The surface covered by this nanobody lies on a YlxR domain-containing protein from Actinomycetes, where short strands and their neighbouring loops present a mix of hydrophobic side chains and backbone groups. All structures and binding effects here are computed rather than measured, and may be mistaken.

Target sequence: MARRALPERTCVGCRKRAPASELLRIVAFGDGAGHFSLRPDAARRLPGRGANMHPDPACFAQAVRRRAFGRALRIAGIIDHGVLAEHVDAPTPTTGQPDRSRVASKVGRPT

Starting nanobody: QVQLVESGGGLVQAGASLRLSCAASGSTYIDVSPYMGWYRQAPGKQRELVAAIDSDSGSTNYADSVKGRFTISRDRAKNMVYLQMNSLKPEDTAVYYCNFAYPVGSPGGPSWGQGTQVTVSS

Computed backbone of the complex, before any changes:
């Protein structure tokens, strides 16, 4: 239920186009050392490169499986999906994930 | 763009304490960054994470080599981050930097300050 018209965007999960008001904008935060945290931008106010996705577990799972976040956000490294997974009520992915001790852990630390 | 100014370093003897300060200003990203942290780099080595603090919960994480000796803290009202370093060892000798997580693709990108030198003599 958006009050303003927004351009269409493609969901990185299911690849369907939808009005931006129906999609969750996602931004990556990087620490300058190869670790990235995906963050929901529900208000669409964060600067930087964004990806768009339906805010549901199915599209999240598809985006993770297809490695779509790395491509859409143009990042390479260790991507922490934990905050985003929690936001969309999805299971946290197990592949390539760093130790999940709530804040940034040492660079390069495996799970 | 973000301006990061580290201070509080110096030359001290083993066993001494120092308190590092980090002033962050000039960017809207500071208020929305998921975490801030202290990093250090010794000559010929890669920069390593020393301590981090979550922006919302205040939860902290430390490198094993500094647990029990170093404490990170934040003053949200002043956008300051501190590192209290107790029981310093010669192995702690490095340039110390603060940083925060930043949005990828934004103007100004990741930017390290000049850092503050900590030298611990035996």
């Amino acid at each position: 239920m958006a009050r303003r018209a927004l351009p269409e965007r493609t969901c990185v999960g299911c690849r369907k186009r939808a009005p931006a008001s129906e999609l969750l904008r996602i931004v990556a935060f990087g620490d300058g050392a190869g670790h990235f945290s995906l963050r929901p931008d529900a208000a669409r106010r964060l600067p930087g490169r964004g990806a768009n996705m339906h805010p549901d577990p199915a599209c999240f799972a598809q985006a993770v499986r297809r490695r779509a976040f790395g491509r859409a956000l143009r990042i390479a490294g260790i991507i922490d999906h934990g905050v985003l997974a929690e936001h969309v009520d999805a299971p946290t992915p197990t592949t390539g994930q760093p130790d999940r001790s709530r804040v940034a852990s040492k660079v390069g630390r495996p799970t | 763009q973000v301006q990061l100014v580290e201070s509080g370093g110096g030359l001290v003897q083993a066993g001494a304490s120092l308190r590092l300060s980090c002033a962050a200003s000039g960017s809207t990203y500071i208020d929305v960054s998921p975490y801030m942290g202290w990093y250090r780099q010794a000559p010929g080595k890669q920069r390593e994470l020393v301590a981090a603090i979550d922006s919302d919960s205040g939860s902290t994480n430390y490198a094993d080599s500094v647990k029990g000796r170093f404490t990170i803290s934040r003053d949200r009202a002043k956008n300051m981050v501190y590192l209290q370093m107790n029981s310093l060892k010669p192995e702690d000798t490095a340039v110390y930097y603060c940083n925060f997580a930043y949005p990828v693709g934004s103007p100004g990108g990741p930017s390290w300050g000049q850092g503050t030198q900590v030298t611990v003599s035996s």

Residues are numbered sequentially along each chain, not by an antibody scheme, and every substitution is in the binder. At the start, the binding loop CDR1 lay against target Phe29, Leu46 and Pro47. CDR3 hydrogen-bonded to the backbone of target Ala28, Gly30 and Arg49, and made packing contacts nearby.

## Variant 1: Val32Arg

Val32 in CDR1 rested against target Leu46. With arginine there, predicted binding was about the same, and the starting design was kept. Arg32 found no steady partner and the binder shifted its pose, which may have offset the lost contact.

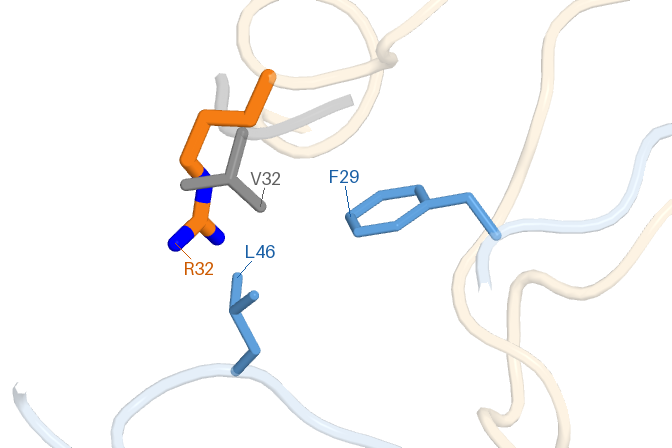
Val32Arg near target Phe29 and Leu46, with the old side chain in gray, the new one in orange and target residues in blue. Here and below, any dashes link polar atoms that lie close in one sampled model; the description keeps to bonds found in a majority of the models.

## Variant 2: Tyr35Trp

Tyr35 in CDR1 only grazed target Asp31. Tryptophan came out ahead in the prediction, making this the best design so far. Trp35 packed against target Phe29, Asp31, Ser37, Val107 and Gly108, so its broader ring system probably filled space that tyrosine had left open.

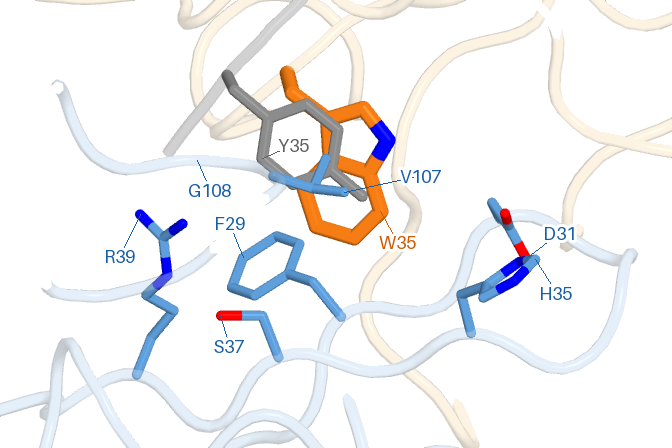
Tyr35Trp among target residues including Phe29, Asp31, Ser37 and Val107.

## Variant 3: Tyr102Phe

Tyr102 in CDR3 shared a backbone hydrogen bond with target Gly30. Removing its hydroxyl left predicted affinity essentially unchanged, and the substitution was not kept. Phenylalanine made the same bond, which involves no side-chain atoms.

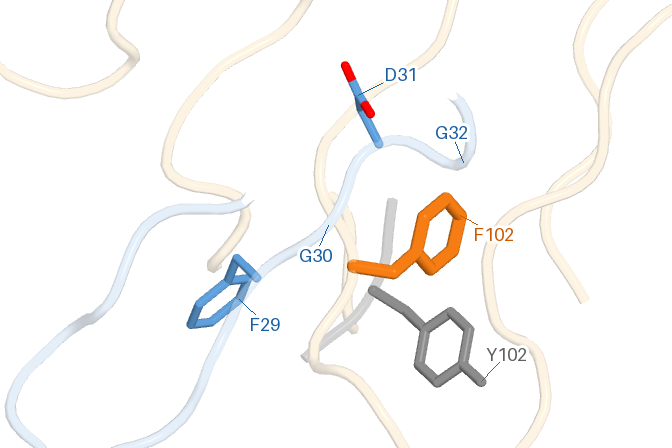
Tyr102Phe beside the target stretch from Phe29 to Gly32.

## Variant 4: Asp54Glu

Asp54 in CDR2 hydrogen-bonded to the backbone of target Arg109. With glutamate the modelled interaction got stronger, and this substitution joined Trp35 in the best design so far.

Glu54 formed a salt bridge with target Arg39, lay against target Val107 and Gly108, and hydrogen-bonded to the latter's backbone. Its extra methylene plausibly brought the negative charge within reach of the arginine. Elsewhere, binder Val32 picked up target Pro47 and binder Pro110 picked up target Gly32, while Trp35 drew away from target Asp31.

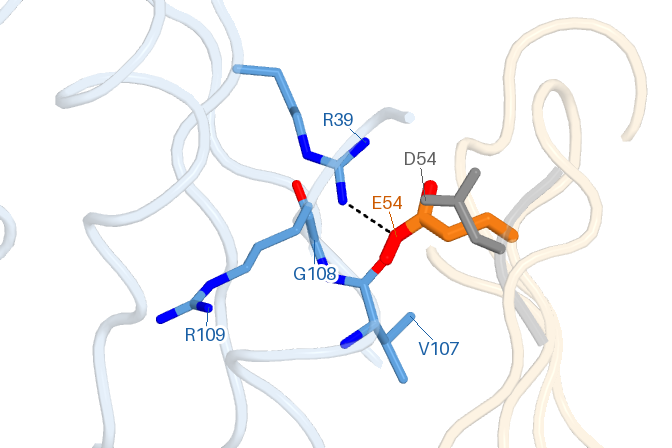
Asp54Glu with target Arg39, Val107, Gly108 and Arg109.

## Variant 5: Val32Ile and Ser106Tyr

Binder Val32 now touched target Leu46 and Pro47, and Ser106 in CDR3 hydrogen-bonded to the backbone of target Gly48. Predicted affinity increased with the pair, and both were carried forward.

Ile32 sat against target Phe29 and Pro47. Tyr106 also met that proline, while binder Tyr29 lost contact with it. More nonpolar coverage of this patch is a likely explanation, though neither substitution can be credited alone.

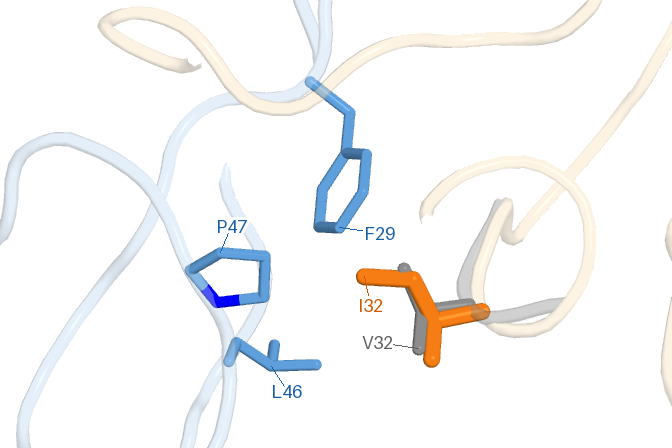
Val32Ile with target Phe29, Leu46 and Pro47.

## Variant 6: Asn61Asp and Gly105Leu

Asn61 in CDR2 lay against target Val103 and Lys106, while Gly105 in CDR3 just brushed target Gly48 and Arg49. Predicted binding was much weaker, and the pair was dropped.

Asp61 retained only target Val103, and Leu105 reached target Arg49 and Arg74. Binder Val104 lost its backbone bond to target Arg49, and binder Ile32 and Trp35 each lost a packing partner. Leucine may have displaced CDR3, but the new charge at position 61 could also have contributed.

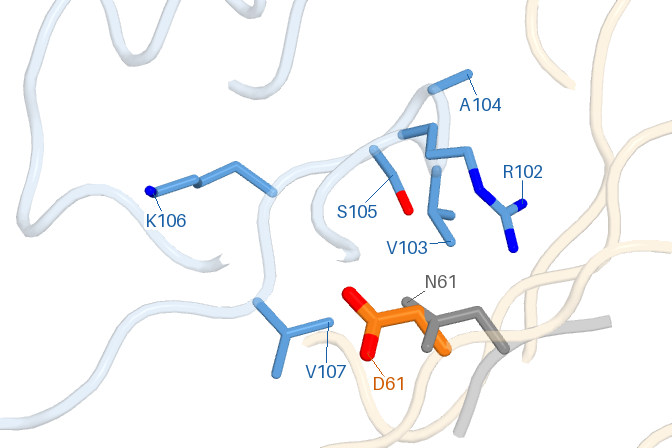
Asn61Asp alongside the target stretch from Arg102 to Val107.

## Variant 7: Ala101Thr

Ala101 in CDR3 sat against target Phe29. Threonine came out behind in the prediction, so alanine stayed. Thr101 added contacts with target Gly30 and Asp31, and binder Trp35 gained target Ala104, but the salt bridge from Glu54 to target Arg39 disappeared. Accommodating a branched side chain may have nudged the rest of the interface out of place.

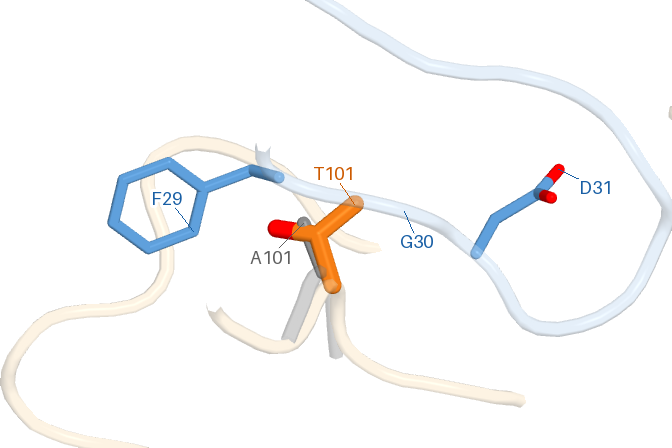
Ala101Thr with target Phe29, Gly30 and Asp31.

## Variant 8: Ala101Leu

The same alanine beside target Phe29 next became leucine. Predicted affinity decreased sharply, and the variant was discarded. The binder could not be placed with confidence, so there were no reliable contacts to read. Together with the threonine result, this suggested room for only a small side chain.

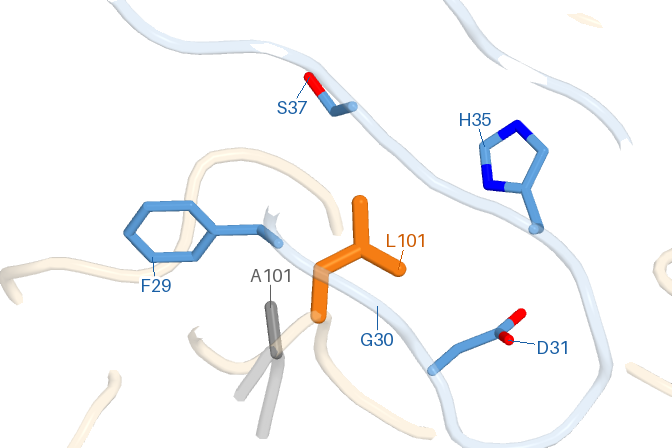
Ala101Leu near target residues including Phe29, Asp31 and Ser37.

## Variant 9: Ser59Thr

Ser59 in CDR2 made glancing contact with target Thr111. The modelled interaction held roughly steady with threonine, and serine was retained. Thr59 only skimmed target Pro110, probably too lightly for the added methyl group to matter.

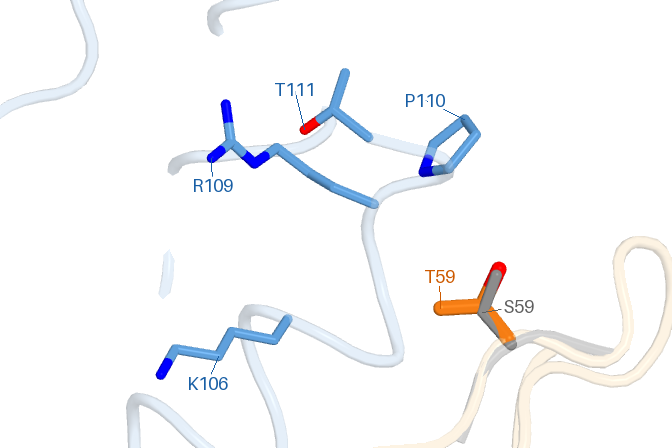
Ser59Thr near target Lys106, Arg109, Pro110 and Thr111.

## Variant 10: Gly105Pro and Tyr106Ser

Binder Gly105 lightly touched target Gly48 and Arg49, and binder Tyr106 leaned on target Pro47. This variant fell far behind in the prediction and was set aside.

Neither new residue held a steady contact. The pose moved, and packing against target Gly30, Lys106 and Val107 was lost. Proline restricts the backbone and may have reshaped CDR3, although its effect cannot be separated from the removal of the tyrosine ring.

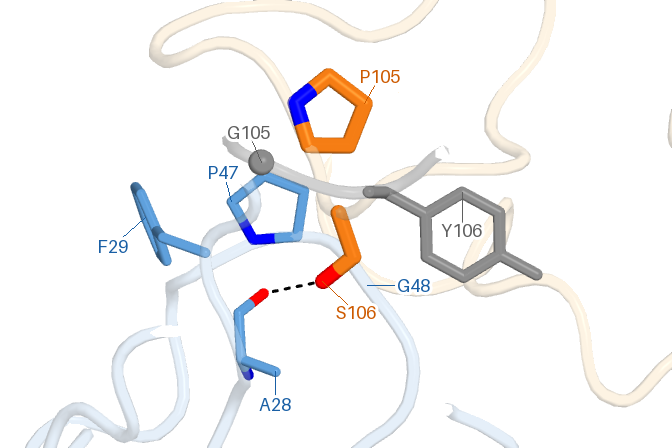
Gly105Pro and Tyr106Ser near target Ala28, Phe29, Pro47 and Gly48, with the old binder laid onto the new pose.

## Variant 11: Gly105Tyr

This time Gly105, on the fringe of target Gly48 and Arg49, changed alone. Predicted binding was weaker, so glycine remained.

Tyr105 packed against target Arg74 and hydrogen-bonded to its backbone, and other contacts formed with target Pro47 and Gly48. However, binder Val104 lost its bond to target Arg49 and Ile32 left target Phe29, just as in the Leu105 variant. Binder Tyr102 also stopped packing against target Gly30. Glycine probably allows a loop shape that the larger residues disturb.

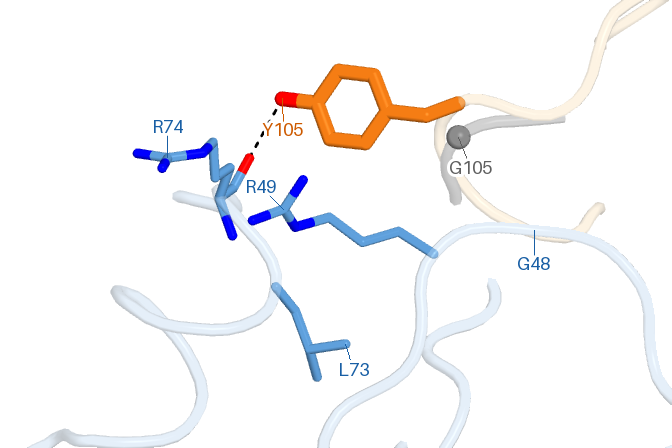
Gly105Tyr with target Gly48, Arg49, Leu73 and Arg74.

## Variant 12: Asn99Lys

Asn99 in CDR3 was in marginal contact with target Asp31. Lysine was expected to reduce affinity and was not adopted. Despite the opposite charges, it formed no salt bridge and still only grazed the aspartate. Binder Trp35 traded target Val107 for Gly30, and framework Tyr39 lost target Ala33, hinting at an indirect cost.

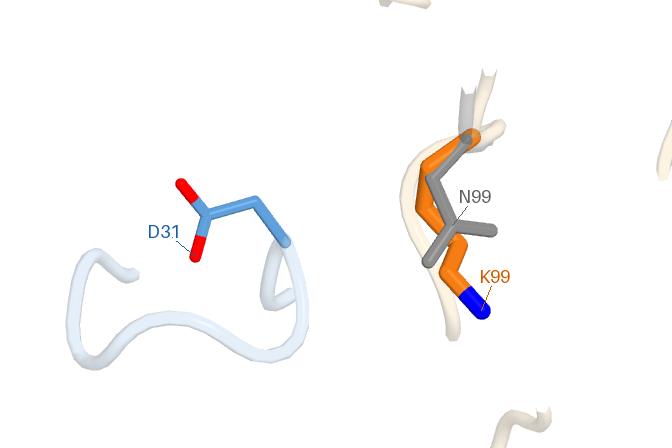
Asn99Lys beside target Asp31.

## Variant 13: Ile53Leu

Ile53 in CDR2 had no consistent contact with the target. Its isomer leucine came out about level in the prediction and was not kept. It made no steady contact either, which likely explains the indifference.

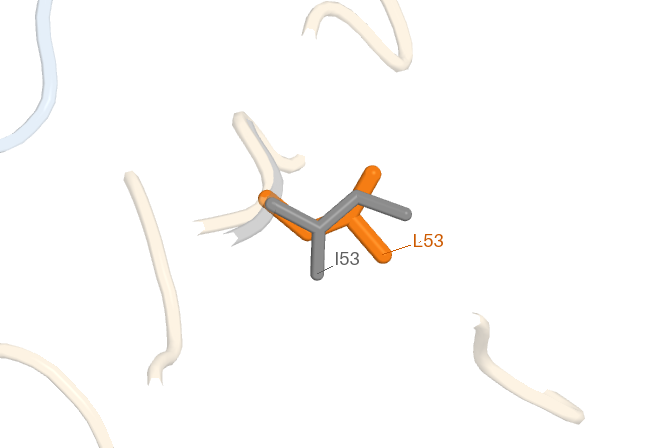
Ile53Leu, with no target residue close enough to be drawn.

## Variant 14: Asn99Asp and Tyr102Val

Binder Asn99 brushed target Asp31, while binder Tyr102 both packed against target Gly30 and bonded to its backbone. The modelled interaction got much weaker, and neither substitution went forward.

Val102 preserved the backbone bond without the packing, Asp99 stayed at the edge of target Asp31, and framework Tyr39 again lost target Ala33. Repulsion between the aspartates is plausible, but the valine may share responsibility.

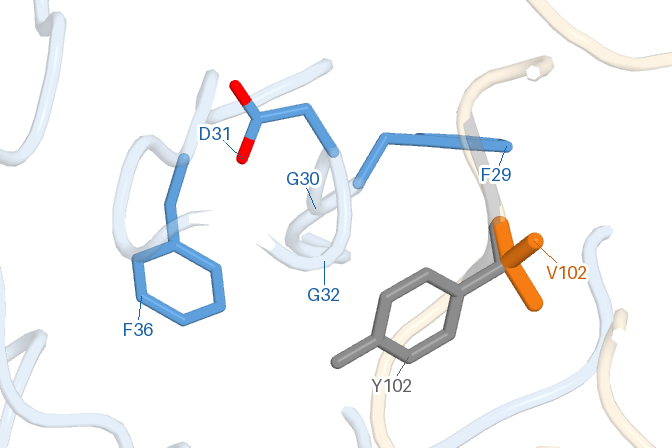
Tyr102Val with target Phe29, Gly30, Asp31, Gly32 and Phe36.

## Variant 15: Ala52Met and Glu54Asp

In CDR2, Ala52 scarcely reached target Val107, while Glu54 held its salt bridge to target Arg39 and its hydrogen bond to target Gly108. Predicted affinity hardly changed, so the best design so far stood.

Met52 had no steady partner, Asp54 only grazed the arginine, and contacts with target Ala33 and Lys106 vanished. These losses do not explain the level result. Either methionine compensated indirectly, or glutamate mattered less here than when first introduced.

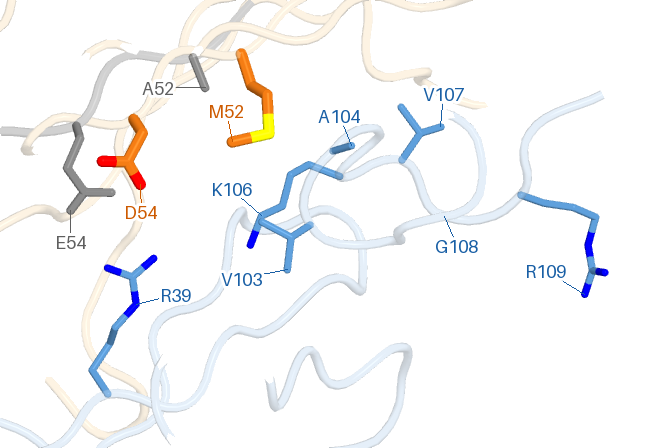
Ala52Met and Glu54Asp near target residues including Arg39, Val107 and Gly108.

## Variant 16: Val104Tyr

Val104 in CDR3 nestled among target Ala28, Phe36 and Ile75, with backbone bonds to target Ala28 and Arg49. Predicted affinity decreased with tyrosine, and valine stayed.

Tyr104 kept all those contacts and added packing and a hydrogen bond with target Arg74, but binder Ile32 lost target Phe29. The ring may have been too bulky for this hydrophobic hollow, although the contacts explain the decrease only in part.

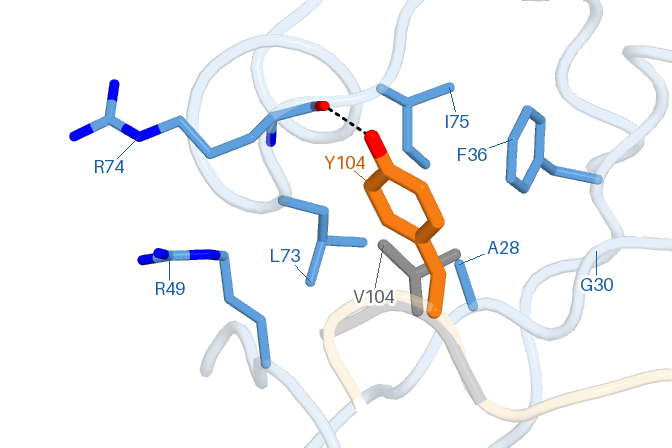
Val104Tyr among target residues including Ala28, Phe36, Arg74 and Ile75.

## Variant 17: Tyr102Gly

Binder Tyr102, packed and backbone-bonded to target Gly30, lost its whole side chain. Predicted binding stayed about the same, and tyrosine was retained. Gly102 kept the hydrogen bond, suggesting that the backbone was this position's main contribution. Binder Trp35 gained target Phe36, while binder Asn61 and Ala101 lost target Lys106 and Phe29, respectively.

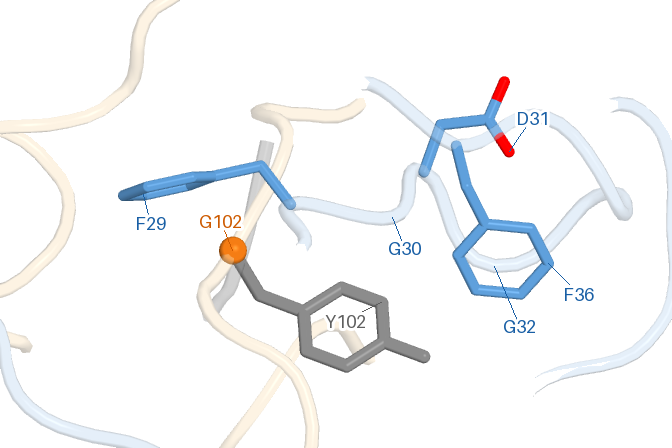
Tyr102Gly with target Phe29, Gly30, Asp31, Gly32 and Phe36.

## Variant 18: Ser57Asn

Ser57 in CDR2 had no lasting target contact. Asparagine made no clear difference to predicted affinity and was not carried forward. It too failed to engage the target, and the loss of packing between binder Tyr102 and target Gly30 apparently cost little.

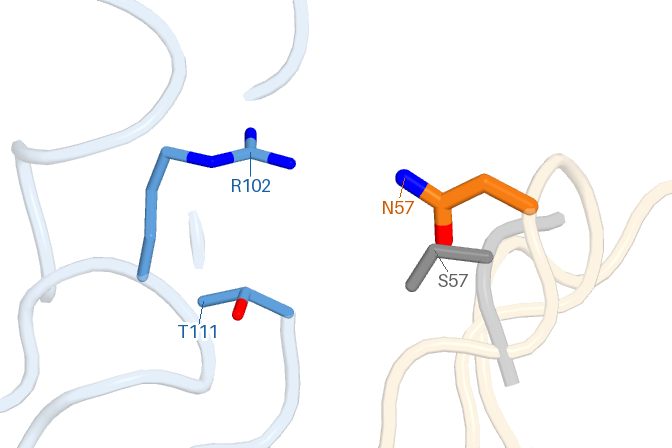
Ser57Asn with target Arg102 and Thr111.

## What this target wants from a binder

The best design overall was variant 5, carrying Val32Ile, Tyr35Trp, Asp54Glu and Ser106Tyr. It came out far ahead of the starting nanobody in the prediction, with a confidently modelled interface.

Final sequence: QVQLVESGGGLVQAGASLRLSCAASGSTYIDISPWMGWYRQAPGKQRELVAAIESDSGSTNYADSVKGRFTISRDRAKNMVYLQMNSLKPEDTAVYYCNFAYPVGYPGGPSWGQGTQVTVSS

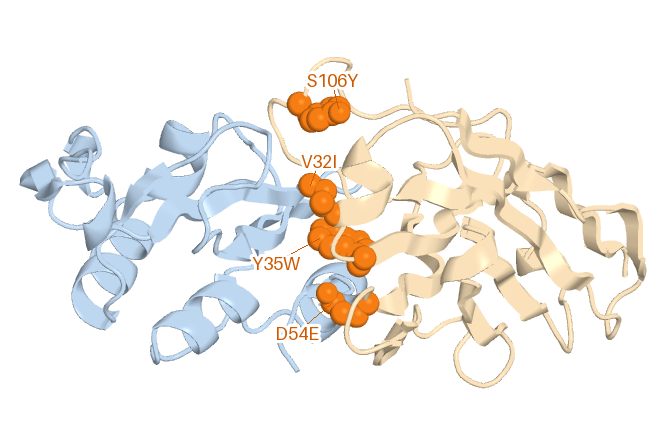
The final complex, with the target in pale blue, the binder in pale orange and side chains that differ from the start as orange spheres.

The predictions favor nonpolar coverage of target Phe29 and Pro47. Binder Ile32, Pro34, Trp35, Ala101 and Pro103 surrounded the phenylalanine, and binder Ile32, Pro103 and Tyr106 covered the proline. The large aromatic at position 35 helped on its own, whereas Ile32 and Tyr106 were supported only as a pair. Glutamate at 54, long enough to reach target Arg39, was also favored, though aspartate did about as well alongside Met52.

In CDR3, the predictions favor preserving the backbone bonds from binder positions 102 and 104 to target Gly30, Ala28 and Arg49. The preferred residues were a small alanine at 101, a compact hydrophobic valine at 104 and glycine at 105. Binder position 102 tolerated phenylalanine or glycine, and conservative changes at 53, 57 and 59 made little difference.

The predictions argue against extra bulk at binder positions 101, 104 and 105, and against charge at 99, where lysine was tested alone and aspartate only in a pair. Several larger side chains gained contacts of their own while existing ones broke, and predicted binding was weaker overall.